Researcher: What surface does the binder cover on this target, the isopentenyl-diphosphate delta-isomerase from Sphingobacterium? Here are the sequences.

Target: MITPMEQELITVNNNDEETGTISKSEAHRLGILHRAFSVLIFDTEGKMLLQKRADQKYHSGGLWTNACCSHPRPNETTIDAAHRRLQEELGFNCPLTYLYKFQYFANLDNDMIEHEMDHIFMGIYDGTITPDPYEVSSYTYLTLDDISSRIQQEPQSFTIWFKIIFQHYMDHLNTKS

Starting minibinder: NLSEEEKKKIFLERLATPGRYAIQVMESAIRKLEKKVEAGKVTAAQLKRAMQIRAVYLEPIDPQAAETIRKKIQ

Predicted starting complex, target first:
């Protein structure tokens, strides 16, 4: 039996106000808007840390994505959840700053749907990384230009949400000049 | 002394907010990167991008430091 997706997620309205909870499996089956976060990690040379999802992951296994994407638990702040999952998936932590949030909707494989109010956090770290092999099969650092080029050449090698998140981040980075 | 769970909890609480230490480490990293540009190991465009990334990181916690960085890359 596959471990059920019993984790409770925080449902929100379009203003990011809590409306209740839902199981992860139901949220993905019905496309229910829920709170989430994404962590973008850069090394000191400005390369972004990417993880390759383990092949046996619930969905999108074997695809490249940003350092960490997950969900706060009920009664957990998004920043606390971001620190918790970063440690669990990649074996490190670092100071994180909140940048912005945005809502997205994406169809995934196996008729699942991501509909998230995604809170974006950023950190800078170039120390030891110890990935959990049940969640992460490998990792790498790439420049933003290399990431853009690879997404253009091999879009199928990246998770659908990373391509969305990356474009939003690049727009954000370029508007701060 | 401390369990794995206790170590995780303490670590997360300490890292919930970026501090002045993180800002100082970033400045040292910029200086090291500048030397790599002088040595021809990193391009000026890569340095500019790394500095933009630092400015974005700092904006929520130290807007004046972020602005100082942006002025250096103009």
């Amino acid at each position: 039996m596959i471990t059920p997706m019993e984790q409770e997620l925080i449902t929100v309205n379009n203003n990011d106000e809590e409306t209740g909870t839902i199981s992860k499996s139901e949220a993905h089956r019905l496309g229910i808007l829920h709170r989430a976060f994404s962590v973008l990690i850069f090394d000191t040379e400005g390369k972004m840390l990417l993880q390759k999802r383990a092949d046996q992951k619930y969905h999108s296994g074997g695809l490249w994505t940003n350092a960490c994407c997950s969900h706060p638990r009920p009664n957990e702040t998004t920043i606390d959840a971001a620190h918790r999952r970063l440690q669990e998936e990649l074996g490190f932590n670092c100071p994180l700053t909140y940048l912005y949030k945005f809502q997205y909707f994406a169809n995934l494989d196996n008729d699942m749907i991501e509909h998230e109010m995604d809170h974006i956090f950023m950190g800078i770290y170039d120390g030891t990384i110890t990935p959990d092999p049940y969640e992460v099969s490998s990792y790498t650092y790439l420049t933003l230009d290399d990431i853009s080029s690879r997404i253009q050449q091999e879009p199928q090698s990246f998770t659908i949400w990373f391509k969305i998140i990356f474009q939003h981040y690049m727009d954000h980075l370029n508007t701060k000049s | 002394n401390l369990s794995e769970e206790e170590k995780k909890k303490i670590f997360l609480e300490r890292l919930a907010t970026p501090g002045r230490y993180a800002i100082q480490v970033m400045e040292s990293a910029i200086r090291k990167l500048e030397k790599k540009v002088e040595a021809g190991k990193v391009t000026a465009a890569q340095l500019k991008r790394a500095m933009q990334i630092r400015a974005v990181y700092l904006e929520p916690i130290d807007p004046q430091a972020a602005e100082t960085i942006r002025k250096k890359i103009q």

Modeller: A largely hydrophobic patch of strands, including F42, T97, L99, M122 and I124, bordered by helix residues L144 and L173 and loop residues T44, E45 and P95. The binder lays its third helix across it, with its first two helices at the edges. All structures and binding outcomes here are computed, not measured.

Researcher: What does I61->Q do, in the binder's third helix?

Modeller: It brings a predicted gain and becomes the baseline. Isoleucine rests against the target's T97, whereas glutamine only grazes it, and the binder's L15 picks up the target's H83. A polar side chain may suit this edge, though the contacts don't clearly explain the gain.

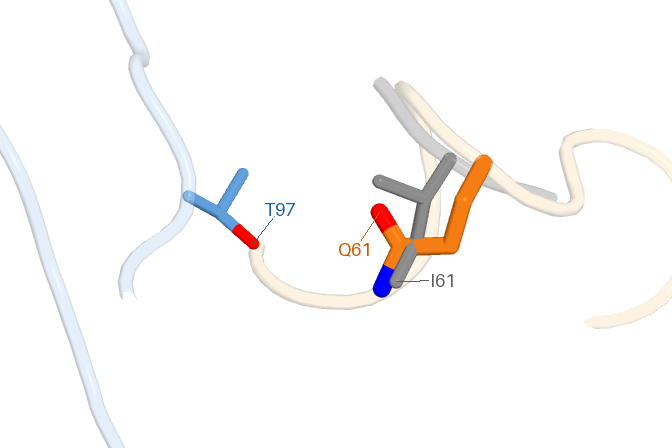
I61->Q beside the target's T97, with the old side chain gray, the new one orange and target residues blue. In every panel, a dashed line is a polar contact in that particular model; the text follows the consensus of the predictions, so the two can differ.

Researcher: Next, L15->V, M26->L, K36->E and Y57->I together?

Modeller: That is expected to be a much weaker binder, with no reliable placement on the target. In the baseline, third-helix Y57 lies over the target's T97, M122, G123 and I124, a reach isoleucine probably cannot match. K36->E also turns the second helix's salt bridge with the target's E45 into likely repulsion. No single change can be blamed.

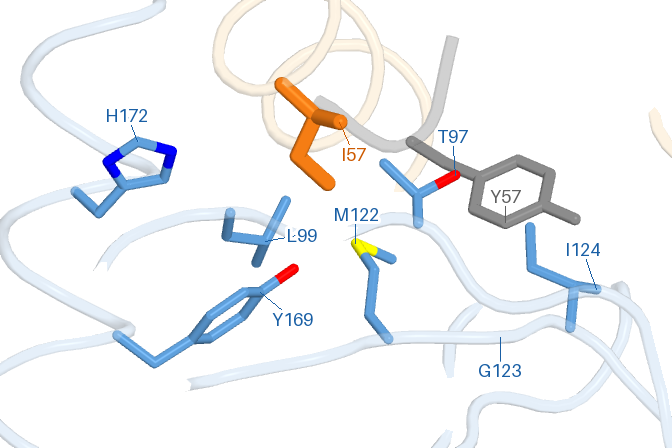
Y57->I laid onto the baseline pose, near the target's T97, M122 and I124.

Researcher: How about A16->P, Q52->D and R54->N?

Modeller: A large predicted loss, and the binding mode becomes uncertain. Proline may disrupt the first helix. In the third, aspartate puts a charge where Q52 meets the target's hydrophobic L173, and asparagine may be too short for R54's hydrogen bond to the target's T44 backbone.

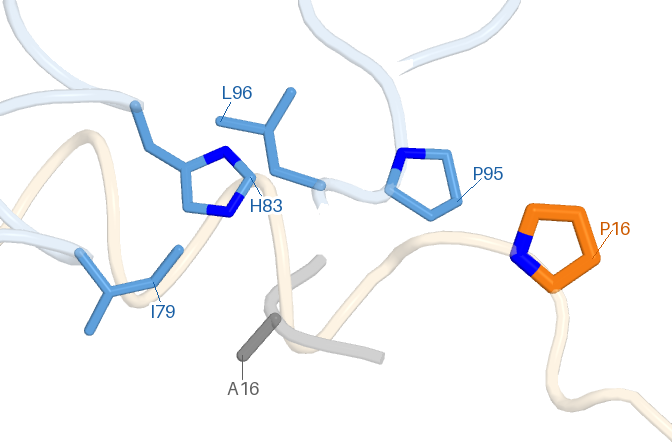
A16->P laid onto the baseline pose, near the target's I79, H83, P95 and L96.

Researcher: And L15->P with Y57->D?

Modeller: The pair comes out far behind in the prediction, without a dependable pose. First-helix L15 touches the target's H83 and N93, and proline could distort that segment. Aspartate replaces Y57's ring with a charge that would be costly to bury.

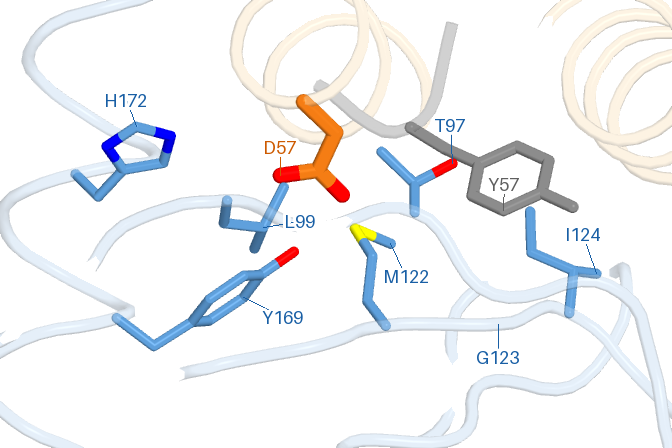
Y57->D laid onto the baseline pose, near the target's T97, M122 and I124.

Researcher: What happens with I23->G and A29->S?

Modeller: This design is more likely to bind, by the model, and both changes carry forward. Position 23, in the first helix, has no lasting contact before or after, while second-helix position 29 gives up the target's T44. The binder's Y57 also loses a hydrogen bond to the target's P95 backbone, so the contacts leave the gain unexplained.

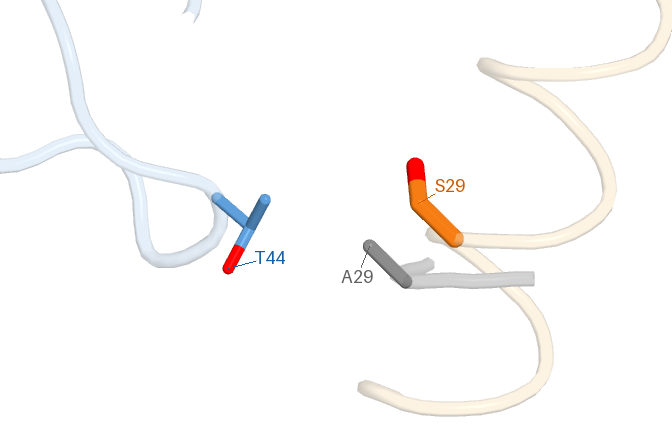
A29->S beside the target's T44.

Researcher: What of F11->Y and G19->F, in the first helix?

Modeller: The prediction is essentially level, so the baseline stays. Neither position engages the target consistently, before or after, although the binder's L15 regains the target's N93.

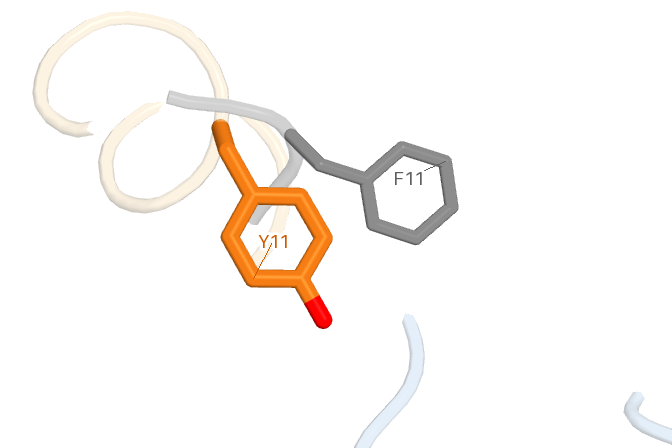
F11->Y, with no target residue close enough to draw.

Researcher: Suppose we take L15->A, L33->F, A50->R and V56->T?

Modeller: The model makes binding far less likely and cannot place the binder with confidence. Third-helix V56 sits among the target's L99, M122, L173 and K176, where threonine keeps the shape but adds a possibly unsatisfied hydroxyl. Larger residues at 33 and 50 could crowd the target's E45, and alanine at 15 offers its P95 less surface.

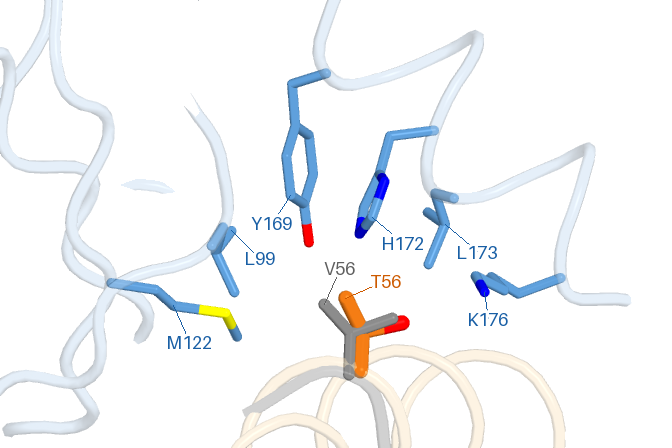
V56->T among the target's L99, M122, L173 and K176.

Researcher: Then A16->E, I53->N, Y57->M and P60->V?

Modeller: These give a large predicted loss. Third-helix I53 contacts the target's F42, G46 and L173, while asparagine keeps F42, meets M122 and hydrogen-bonds to Y169. Methionine at 57 retains the target's M122, G123 and I124 but misses T97. Neither E16 nor V60 holds a contact. My inference is that a new hydrogen bond cannot repay poorer hydrophobic packing.

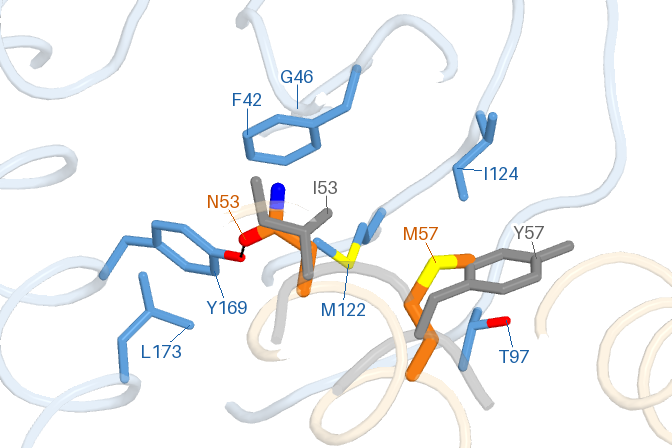
I53->N and Y57->M near the target's F42, T97, M122 and Y169.

Researcher: Where do K8->H, Q46->K, Q52->R and Y57->V land?

Modeller: Far behind in the prediction, with no trustworthy complex. K8 has no regular partner to lose, but in the third helix Q46 hydrogen-bonds to the target's E45 backbone and Q52 touches its S177. Valine is also much smaller than Y57 and could leave the strands uncovered.

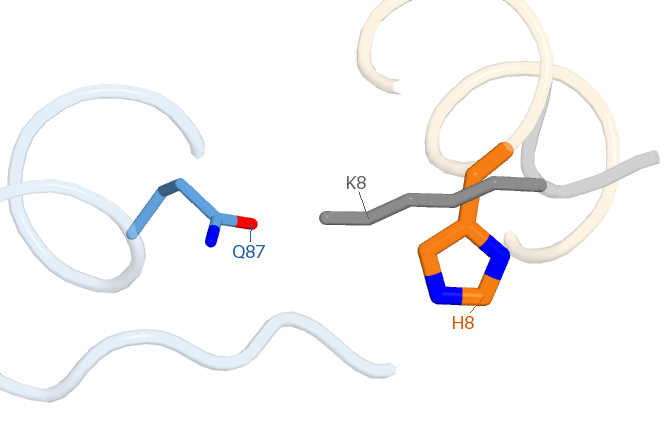
K8->H laid onto the baseline pose, near the target's Q87.

Researcher: What about K8->R, R49->K, I53->F and R70->Y?

Modeller: The result is expected to be a far weaker binder, and its position is unresolved. Phenylalanine is hydrophobic, but may be too bulky for I53's place by the target's F42 and L173. The changes also alter R49, which leans on the target's L144 and L173, and fourth-helix R70, which skims its K176.

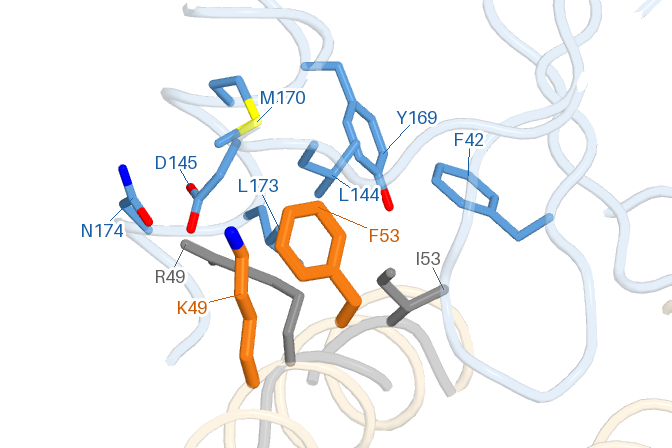
I53->F and R49->K laid onto the baseline pose, near the target's F42, L144 and L173.

Researcher: How do F11->Y, A16->K and M51->A fare?

Modeller: They come out ahead in the prediction and form the new baseline. Where alanine had no partner, first-helix K16 lies against the target's I79 and forms a salt bridge with D80. The binder's L15 gains backbone hydrogen bonds to the target's H83 and L96. Y11 only brushes the target's N93, and position 51 stays out of contact. The charge pair plausibly helps, but it isn't tested alone.

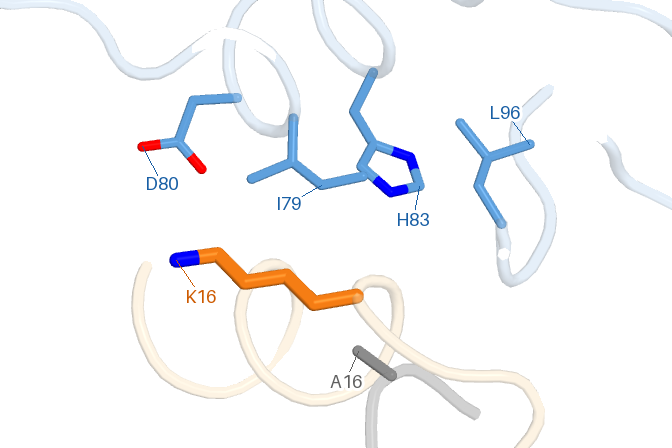
A16->K near the target's I79, D80, H83 and L96.

Researcher: And L15->E, L33->Y and R54->N?

Modeller: A large predicted loss, with no convincing docked arrangement. L15 now nestles against the target's H83, N93, C94 and P95, where a charge may fit poorly. Tyrosine adds bulk beside the target's E45, and replacing R54 risks its hydrogen bond to the target's T44 backbone.

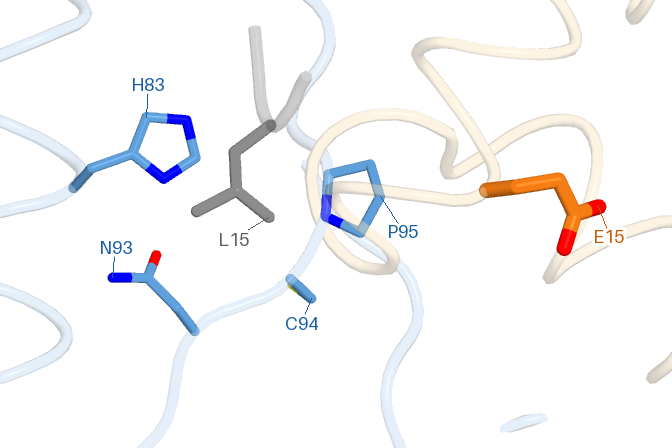
L15->E laid onto the baseline pose, near the target's H83, N93, C94 and P95.

Researcher: What follows from G19->F, M26->S, R49->Q and R54->M?

Modeller: This is expected to be a stronger binder, and all the changes are kept. F19 now reaches the target's T44 and I124, unlike in its earlier appearance. M54 trades arginine's hydrogen bond for contact with that same I124, which loop residue 26 releases. Q49 keeps the target's L144 but drops L173 and N174. Elsewhere, the binder's V25 meets the target's I124 and S29 hydrogen-bonds to its D126, while L15 loses H83 and N93. Better hydrophobic cover of I124 may be the reason.

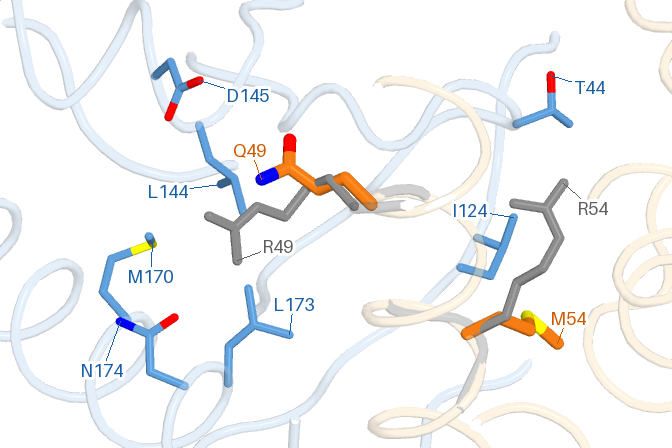
R49->Q and R54->M near the target's T44, I124, L144 and L173.

Researcher: Now V25->W, K36->P and Y57->A?

Modeller: Binding is much less likely, by the model, and no pose is reliable. Alanine removes Y57's ring from the strands, proline removes K36's salt bridge with the target's E45 and may kink the second helix, and tryptophan could crowd V25's spot on the target's I124.

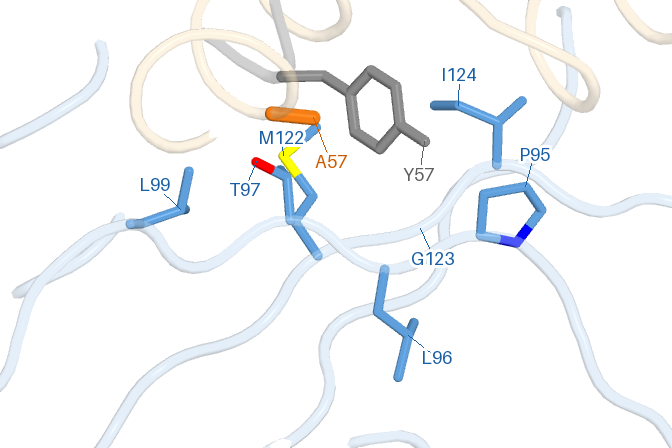
Y57->A laid onto the baseline pose, near the target's T97, M122 and I124.

Researcher: What does G23->Q do alone?

Modeller: It gives a predicted loss, so glycine stays. Glycine lies just within reach of the target's P95 and I124, whereas glutamine holds no contact. The binder's F19 loses I124, although its V25 gains the target's T44 and its Q61 a hydrogen bond to T97. Glycine may allow a closer fit or a favorable backbone shape here.

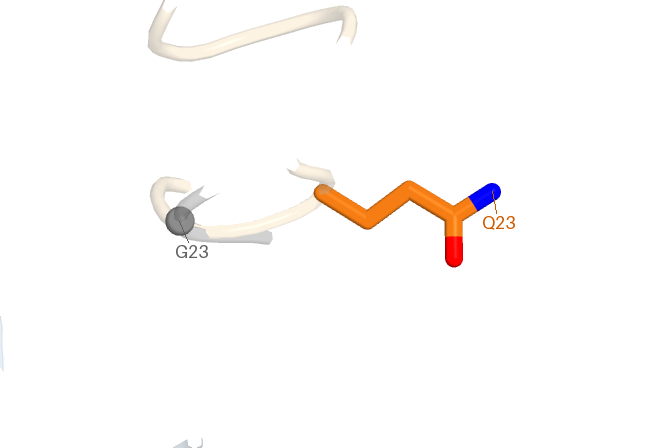
G23->Q with the old binder laid onto the new pose and no target residue close enough to draw.

Researcher: And Q24->M, S29->A and Q49->R?

Modeller: They come out behind in the prediction and are dropped. Loop residue 24 moves from the target's P95 to C94 and Y125, alanine cannot keep S29's hydrogen bond to the target's D126, and residue 49 switches from the target's L144 to L173. The binder's Y57 also loses its bond to the target's P95 backbone. The lost polar contacts may contribute.

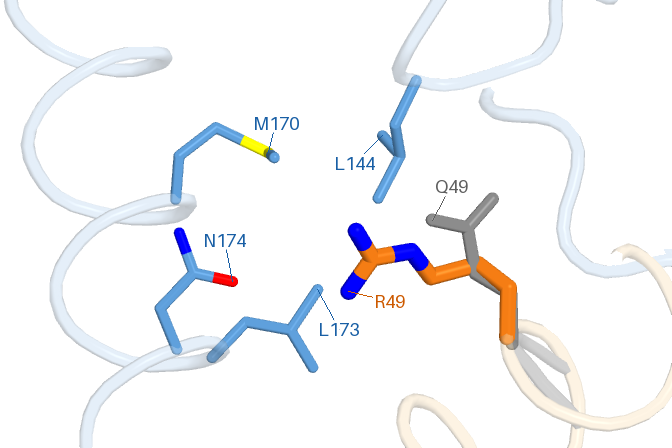
Q49->R near the target's L144, M170, L173 and N174.

Researcher: Which design is best overall?

Modeller: The baseline carrying F11->Y, A16->K, G19->F, I23->G, M26->S, A29->S, R49->Q, M51->A, R54->M and I61->Q. It comes out far ahead of the start in the prediction, with a confidently modelled interface.

Final minibinder: NLSEEEKKKIYLERLKTPFRYAGQVSESSIRKLEKKVEAGKVTAAQLKQAAQIMAVYLEPQDPQAAETIRKKIQ

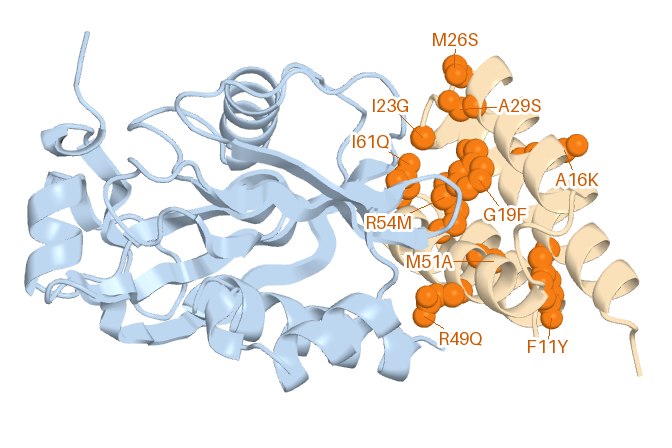
The whole final complex, with the target pale blue, the binder pale orange and side chains that differ from the start as orange spheres.

Researcher: So what does this target want from a binder?

Modeller: The predictions favor a hydrophobic core on the third helix: I53 against the target's F42, M122 and L173, V56 against its L99 and L173, and an aromatic Y57 across its T97, M122, G123 and I124. Binder residues F19, V25 and M54 add nonpolar cover for the target's I124, with glycine preferred to glutamine at 23. Around the rim, the favored design has complementary polar partners: binder K36 for the target's E45, S29 and K32 for its D126, and E59 for its K176.

The predictions argue against shrinking Y57, putting polar residues in the core, enlarging I53 or L33, replacing L15, removing K36's positive charge and adding helix prolines. Those warnings all come from steps with several changes, so each is an inference.